# Antibody Fv designs against a DUF551 domain-containing protein

Target, from Alphaproteobacteria: MITAKYIPWEPIATLPEDRKDGRRLLLWEIDVPVIGRWDSGRESWEDPESMHVLEEVTHWADINPPV

Starting Fv: VH: EVQLAESGGGLVQPGGSLRLSCAASGFTFEGKIMHWVRQVTGNGLEWVSTILNEKNIDYSDSVKGRFTVSRENAKNALFLQINGLRAGDTAVYYCARFRRRRGVWIDLWGRGTLVTVSS VL: DIQMTQSPSSLSASLGDRVTITCRASQTVSSWLNWYQQKPGKAPKLLIYGASTLQIGVPSRFSGSGSGTDFTLTISSLQPEDFATYYCQQDHNEYQPTFGQGTRLEIK

Computed backbone of the complex, before any changes:
Amino acid sequence: MITAKYIPWEPIATLPEDRKDGRRLLLWEIDVPVIGRWDSGRESWEDPESMHVLEEVTHWADINPPV
Amino acid sequence: EVQLAESGGGLVQPGGSLRLSCAASGFTFEGKIMHWVRQVTGNGLEWVSTILNEKNIDYSDSVKGRFTVSRENAKNALFLQINGLRAGDTAVYYCARFRRRRGVWIDLWGRGTLVTVSS
Amino acid sequence: DIQMTQSPSSLSASLGDRVTITCRASQTVSSWLNWYQQKPGKAPKLLIYGASTLQIGVPSRFSGSGSGTDFTLTISSLQPEDFATYYCQQDHNEYQPTFGQGTRLEIK
């Protein structure tokens, strides 16, 4: 039986510290989902391809491979 | 309407200080990267400083140690404290917001405020 | 800081000329380069972003090309309103969005 799936968004305040290791995450920035990572040197979220700052990140989710 | 408005420029002696202000309106100010950019009369644009928050501030090499950027999010205000002023600091100072979102570059400029350093 | 060097610093040209301005970055900025036009007493106006994408409302005679460290702005047929100063700006590092020193385009 296959159930419908949705992205398990969590408030950014709930992010565990081990997720700030530079891994890619799904982030909710303002009104869209983006792929981002924590830049520990700047203590900010950034786009991993362009290194642009992600502003107003409100939610996160892990990126999990398909099952 | 989205706007930035600078103030606090003026005439100052070498070695003096000024505090520039920027009033932001028409957008949510807190959490946004903000910039100061200056332009010497008849010359080029020079990035001066960037602030996201107290822990994320950058200065150009030409102003490090003399300039201090800050913000008051409750007042939607950006500030630049400019100390130890030299003739080379004479410029129009712009408050700016730059952002790249989904490949698109968005630029917002204030009208500028003139700082003149004279002996 | 990523240094941006424009060439030439100034240029004289006639109406209808094809004009080329170059910008070199001290390290790769990928395609994250913007071009601005500025007229005296005005704030800079964005012409091109992402090296080659024309901003809305900018005439098609403007074009941009390049990636990495070497970039070009071209005006295919110079018009009277195009006499201005032109700046490149990198946004590869949004915390330090450095500008070129500018290229002044004057009427011959």

The site combined target strand residues E29, V32, E43, S44 and E46 with loop residues I30, D31, R42, E49–V53, E55 and E56. Antibody residues are marked HC (heavy chain) or LC (light chain), numbered sequentially along each chain, and unmarked residues are the target's. All structures and binding effects were computed, not measured.

## 1. HC T28V

HC T28V, in CDR-H1, left predicted affinity about the same. Threonine and the similarly sized valine both only grazed E56, so the hydroxyl apparently contributed little.

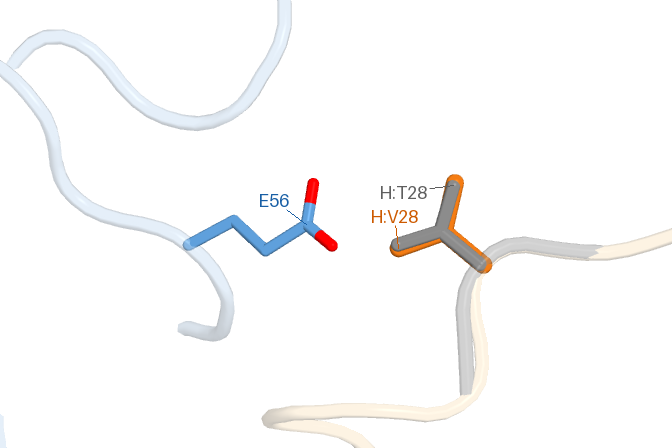
HC T28V beside E56, with the old side chain gray, the new one orange and target residues blue. Here and below, any dashes link polar atoms that lie close in one sampled model; the text counts only contacts that most of the models share.

## 2. HC D58E and HC R99E

Combining HC D58E in CDR-H2 with HC R99E in CDR-H3 was predicted to weaken binding. HC D58 had formed a salt bridge with R42, and HC R99 with E29 and E55. The variant could not be placed reliably. Charge reversal beside two glutamates was a plausible cause, though the longer acid at HC 58 may also have mattered.

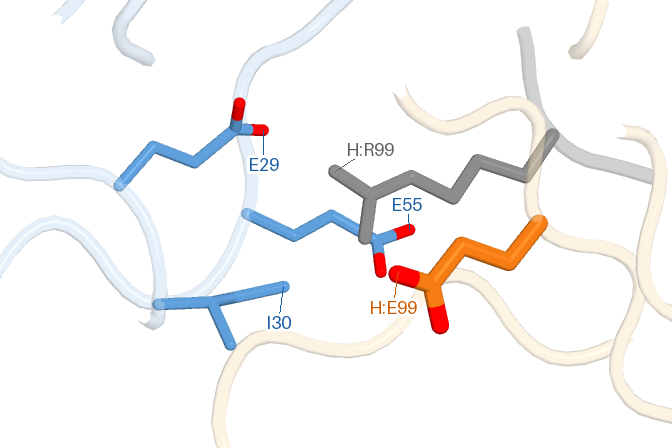
HC R99E with target E29, I30 and E55.

## 3. LC W32F

Predicted affinity was essentially unchanged by LC W32F in CDR-L1. Phenylalanine packed against S50 as tryptophan had, suggesting that a smaller ring sufficed.

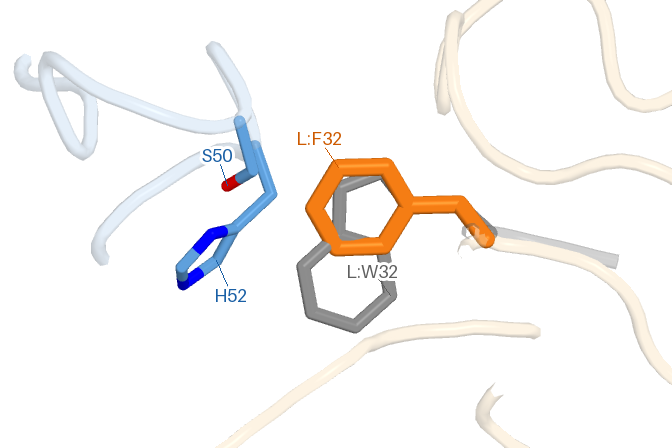
LC W32F with target S50 and H52.

## 4. HC R97T and HC R99Y

The CDR-H3 pair HC R97T and HC R99Y was expected to hurt binding. Both arginines had formed salt bridges with E55, and HC R99 also with E29. No dependable pose emerged, perhaps because neutral replacements left this acidic patch short of positive partners.

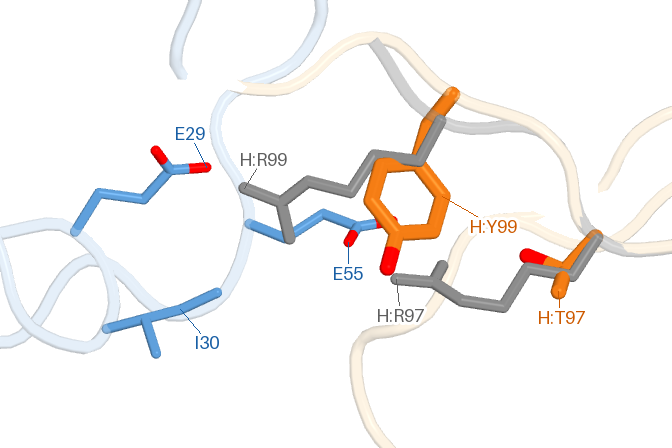
HC R99Y and HC R97T overlaid on the earlier pose, with target E29, I30 and E55.

## 5. HC N56H and HC R101G

With HC N56H in CDR-H2 and HC R101G in CDR-H3, predicted affinity was lower. HC N56 had packed against R42 and hydrogen-bonded to its backbone and side chain, while HC R101 had touched I30 and paired with D31. The new pose was uncertain, and disruption at either spot could have been responsible.

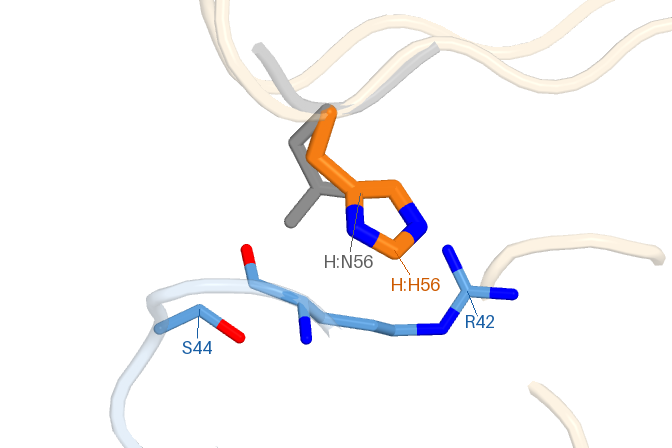
HC N56H overlaid on the earlier pose, with target R42 and S44.

## 6. HC N56Q and LC Y95H

HC N56Q together with LC Y95H in CDR-L3 was predicted to weaken binding. Both original residues had contacted R42, and the tyrosine had also packed against V53 and hydrogen-bonded to S44. No trustworthy arrangement was found, but a longer amide and a shorter ring may have fitted this surface poorly.

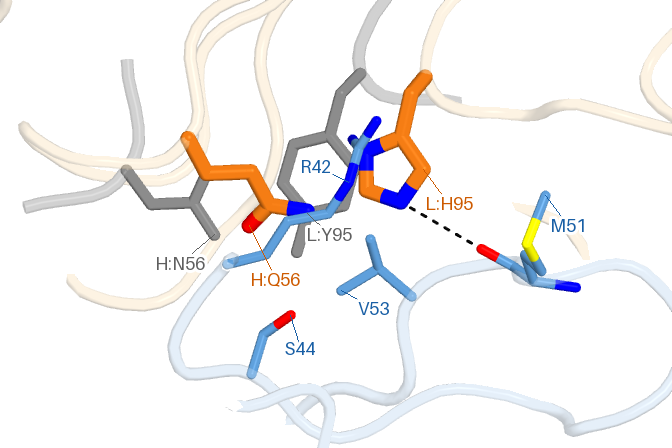
LC Y95H and HC N56Q with target R42, S44, M51 and V53.

## 7. HC R100P

HC R100P, in CDR-H3, made little difference to predicted affinity. The arginine had hydrogen-bonded to the S50 backbone and packed against H52, which proline merely brushed. HC R101 also lost its salt bridge with D31. New packing of LC W32 against H52 may have compensated.

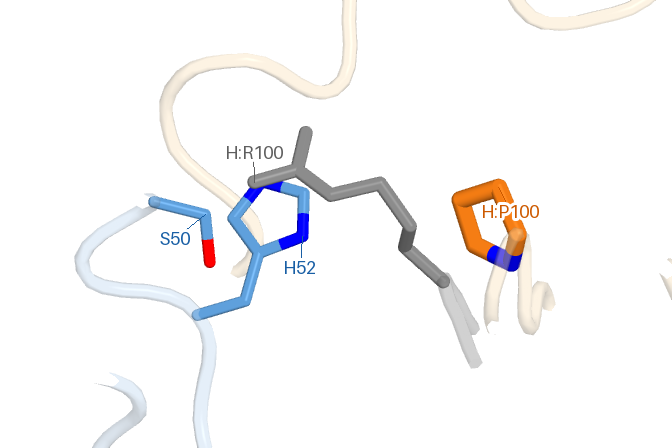
HC R100P with target S50 and H52.

## 8. HC I33L and LC H92Y

HC I33L in CDR-H1 and LC H92Y in CDR-L3 gave much higher predicted affinity. Like isoleucine, HC L33 packed against V53 and hydrogen-bonded to E55 through its own backbone. LC H92 had made no consistent contact, whereas LC Y92 packed against S50 and formed a backbone-to-backbone hydrogen bond with M51.

Nearby, LC N93 gained packing against M51, LC E94 a backbone bond with M51, and LC Y95 a hydrogen bond to E46. This suggested a better-seated CDR-L3, although neither mutation was tested alone. Both were carried forward in the best design so far.

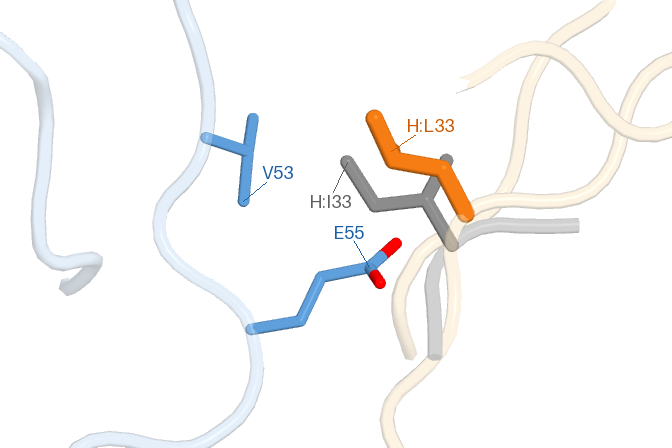
HC I33L with target V53 and E55.

## 9. HC D58Y and LC N93I

Adding HC D58Y and, in CDR-L3, LC N93I was expected to hurt binding severely. The aspartate had paired with R42 and the asparagine had packed against M51. The variant had no reliable pose. Tyrosine could not supply the salt bridge, but isoleucine may also have disturbed CDR-L3.

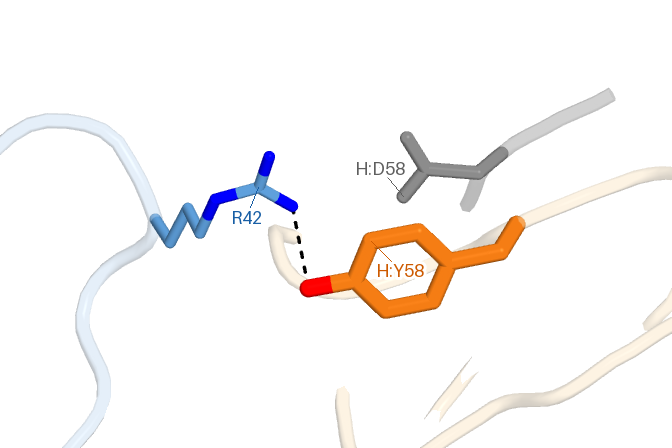
HC D58Y with target R42.

## 10. HC N56W

Predicted affinity was far lower with HC N56W. Tryptophan packed against R42 and V53 but lacked the asparagine's hydrogen bonds to R42. The HC D58 salt bridge also vanished, as did S50 contacts from HC R100 and LC Y92. New packing, including HC R99 against E55, apparently could not replace that polar network.

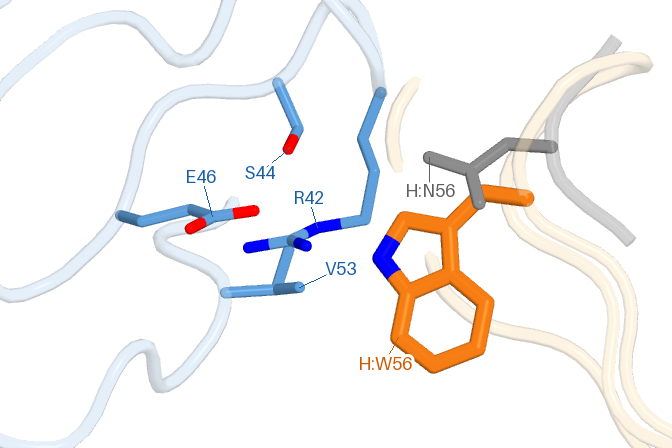
HC N56W with target R42, S44, E46 and V53.

## 11. HC R101G and LC Y95W

HC R101G paired with LC Y95W was predicted to weaken binding. Glycine gave up packing against I30 and salt bridges with E29 and D31. Tryptophan still packed against R42 and V53 but lost the tyrosine's contacts with E46 and M51 and its hydrogen bond to S44. Either set of losses could have outweighed the contacts gained by HC R99 and LC W32.

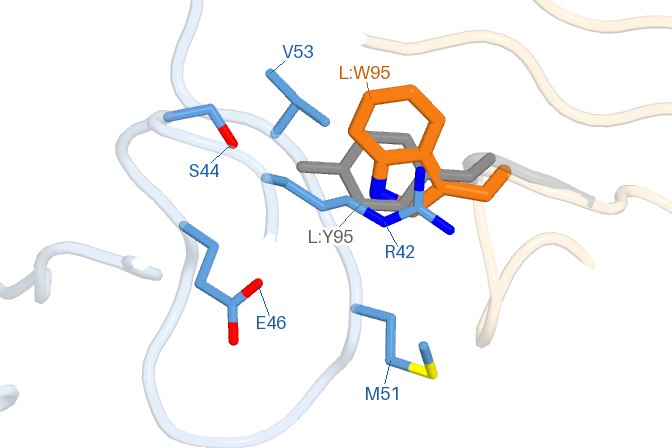
LC Y95W with target R42, S44, E46, M51 and V53.

## 12. LC W32Y

LC W32Y left predicted affinity roughly level. The tryptophan had no persistent contact in the best design so far, and tyrosine added packing against S50 without evident benefit.

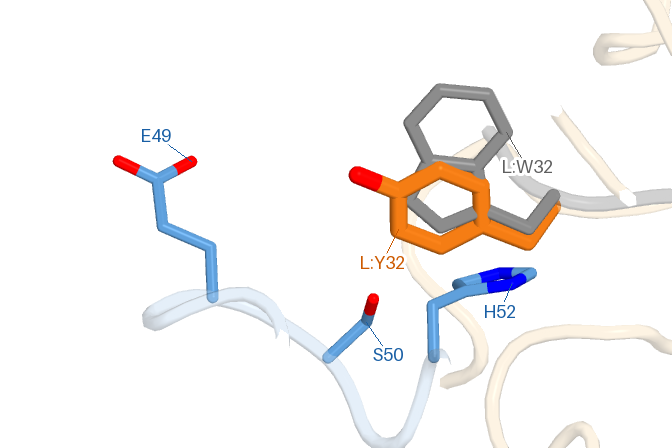
LC W32Y with target E49, S50 and H52.

## 13. LC Y95W

On its own, LC Y95W was expected to hurt binding. Tryptophan retained packing against R42 and V53 and a hydrogen bond to E46, but lost the S44 bond and packing against E46 and M51. Tyrosine's shape and hydroxyl seemed to suit this partly polar surface better. This mutation might also have explained design 11, leaving the cost of HC R101G unknown.

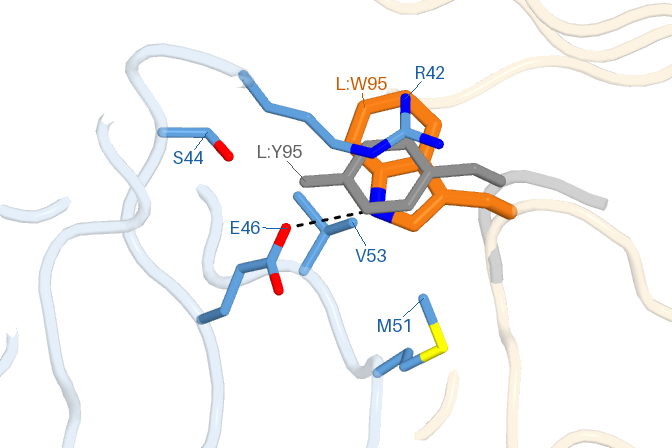
LC Y95W with target R42, S44, E46, M51 and V53.

## 14. HC R99K

HC R99K was predicted to strengthen binding. The arginine's salt bridges with E29 and E55 gave way to a hydrogen bond to the V53 backbone and packing against E55. HC L52 gained packing against V53, and LC W32 and LC D91 engaged H52, while hydrogen bonds from HC R100 to S50 and LC E94 to H52 were lost. The slimmer lysine may have allowed a closer fit while keeping the positive charge. This became the best design so far.

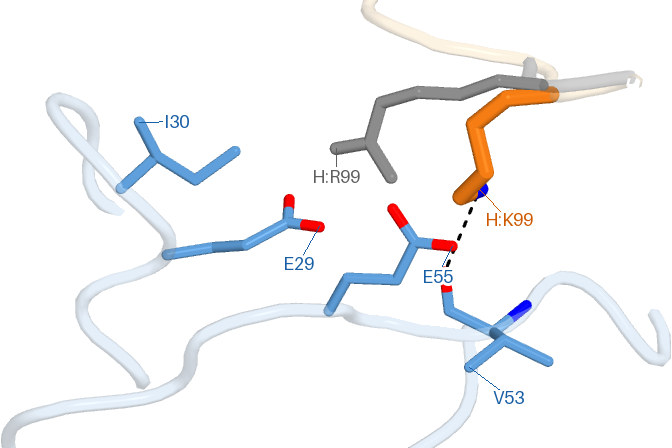
HC R99K with target E29, I30, V53 and E55.

## 15. HC L52R and HC R97L

HC L52R in CDR-H2, combined with HC R97L, lowered predicted affinity. HC R52 kept the V53 packing and added a hydrogen bond to S44, and HC K55 paired with E43. However, HC L97 lost the E55 salt bridge, HC L33 lost its backbone bond to E55, and the HC K32 salt bridge moved from E56 to E55. Disruption around E55 was a plausible cause, though the mutations were not separated.

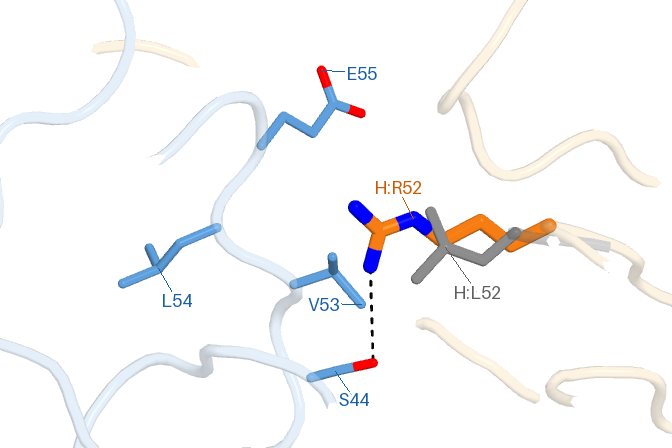
HC L52R with target S44, V53, L54 and E55.

## What the predictions favor

Design 14 was the best overall, carrying HC I33L, HC R99K and LC H92Y. Its predicted affinity was much higher than the starting design's, and its interface was modelled with moderate confidence.

Final Fv: VH: EVQLAESGGGLVQPGGSLRLSCAASGFTFEGKLMHWVRQVTGNGLEWVSTILNEKNIDYSDSVKGRFTVSRENAKNALFLQINGLRAGDTAVYYCARFKRRRGVWIDLWGRGTLVTVSS VL: DIQMTQSPSSLSASLGDRVTITCRASQTVSSWLNWYQQKPGKAPKLLIYGASTLQIGVPSRFSGSGSGTDFTLTISSLQPEDFATYYCQQDYNEYQPTFGQGTRLEIK

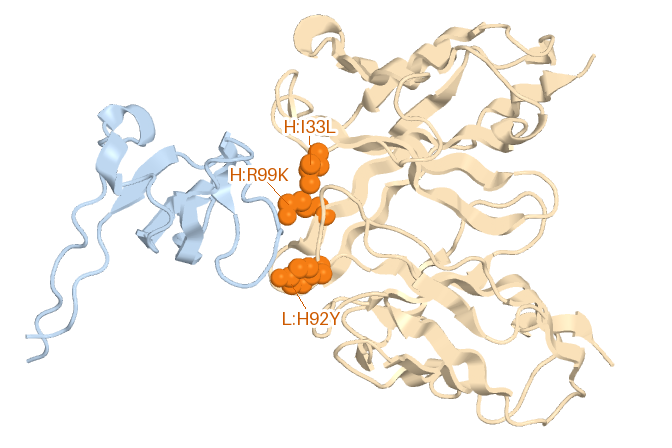
The final complex, with the target pale blue, the antibody pale orange and mutated side chains as orange spheres.

The predictions favor positive side chains facing the acidic loops: HC R97 and HC K99 at E55, HC K32 at E56, and HC R101 and HC R102 at D31. Only HC 99 was changed alone, and lysine was preferred there. At R42 they favor a small amide at HC 56 beside aspartate at HC 58, with LC Y95 reaching S44 and E46. Along S50–V53 they favor CDR-L3 backbone bonds and close packing, as seen with LC Y92, HC L33 and HC L52.

HC 28, HC 100 and LC 32 tolerated the replacements tried. The clearest thing to avoid is tryptophan at HC 56 or LC 95. Paired mutations also argue, less directly, against altering HC D58 or removing positive charge near E55.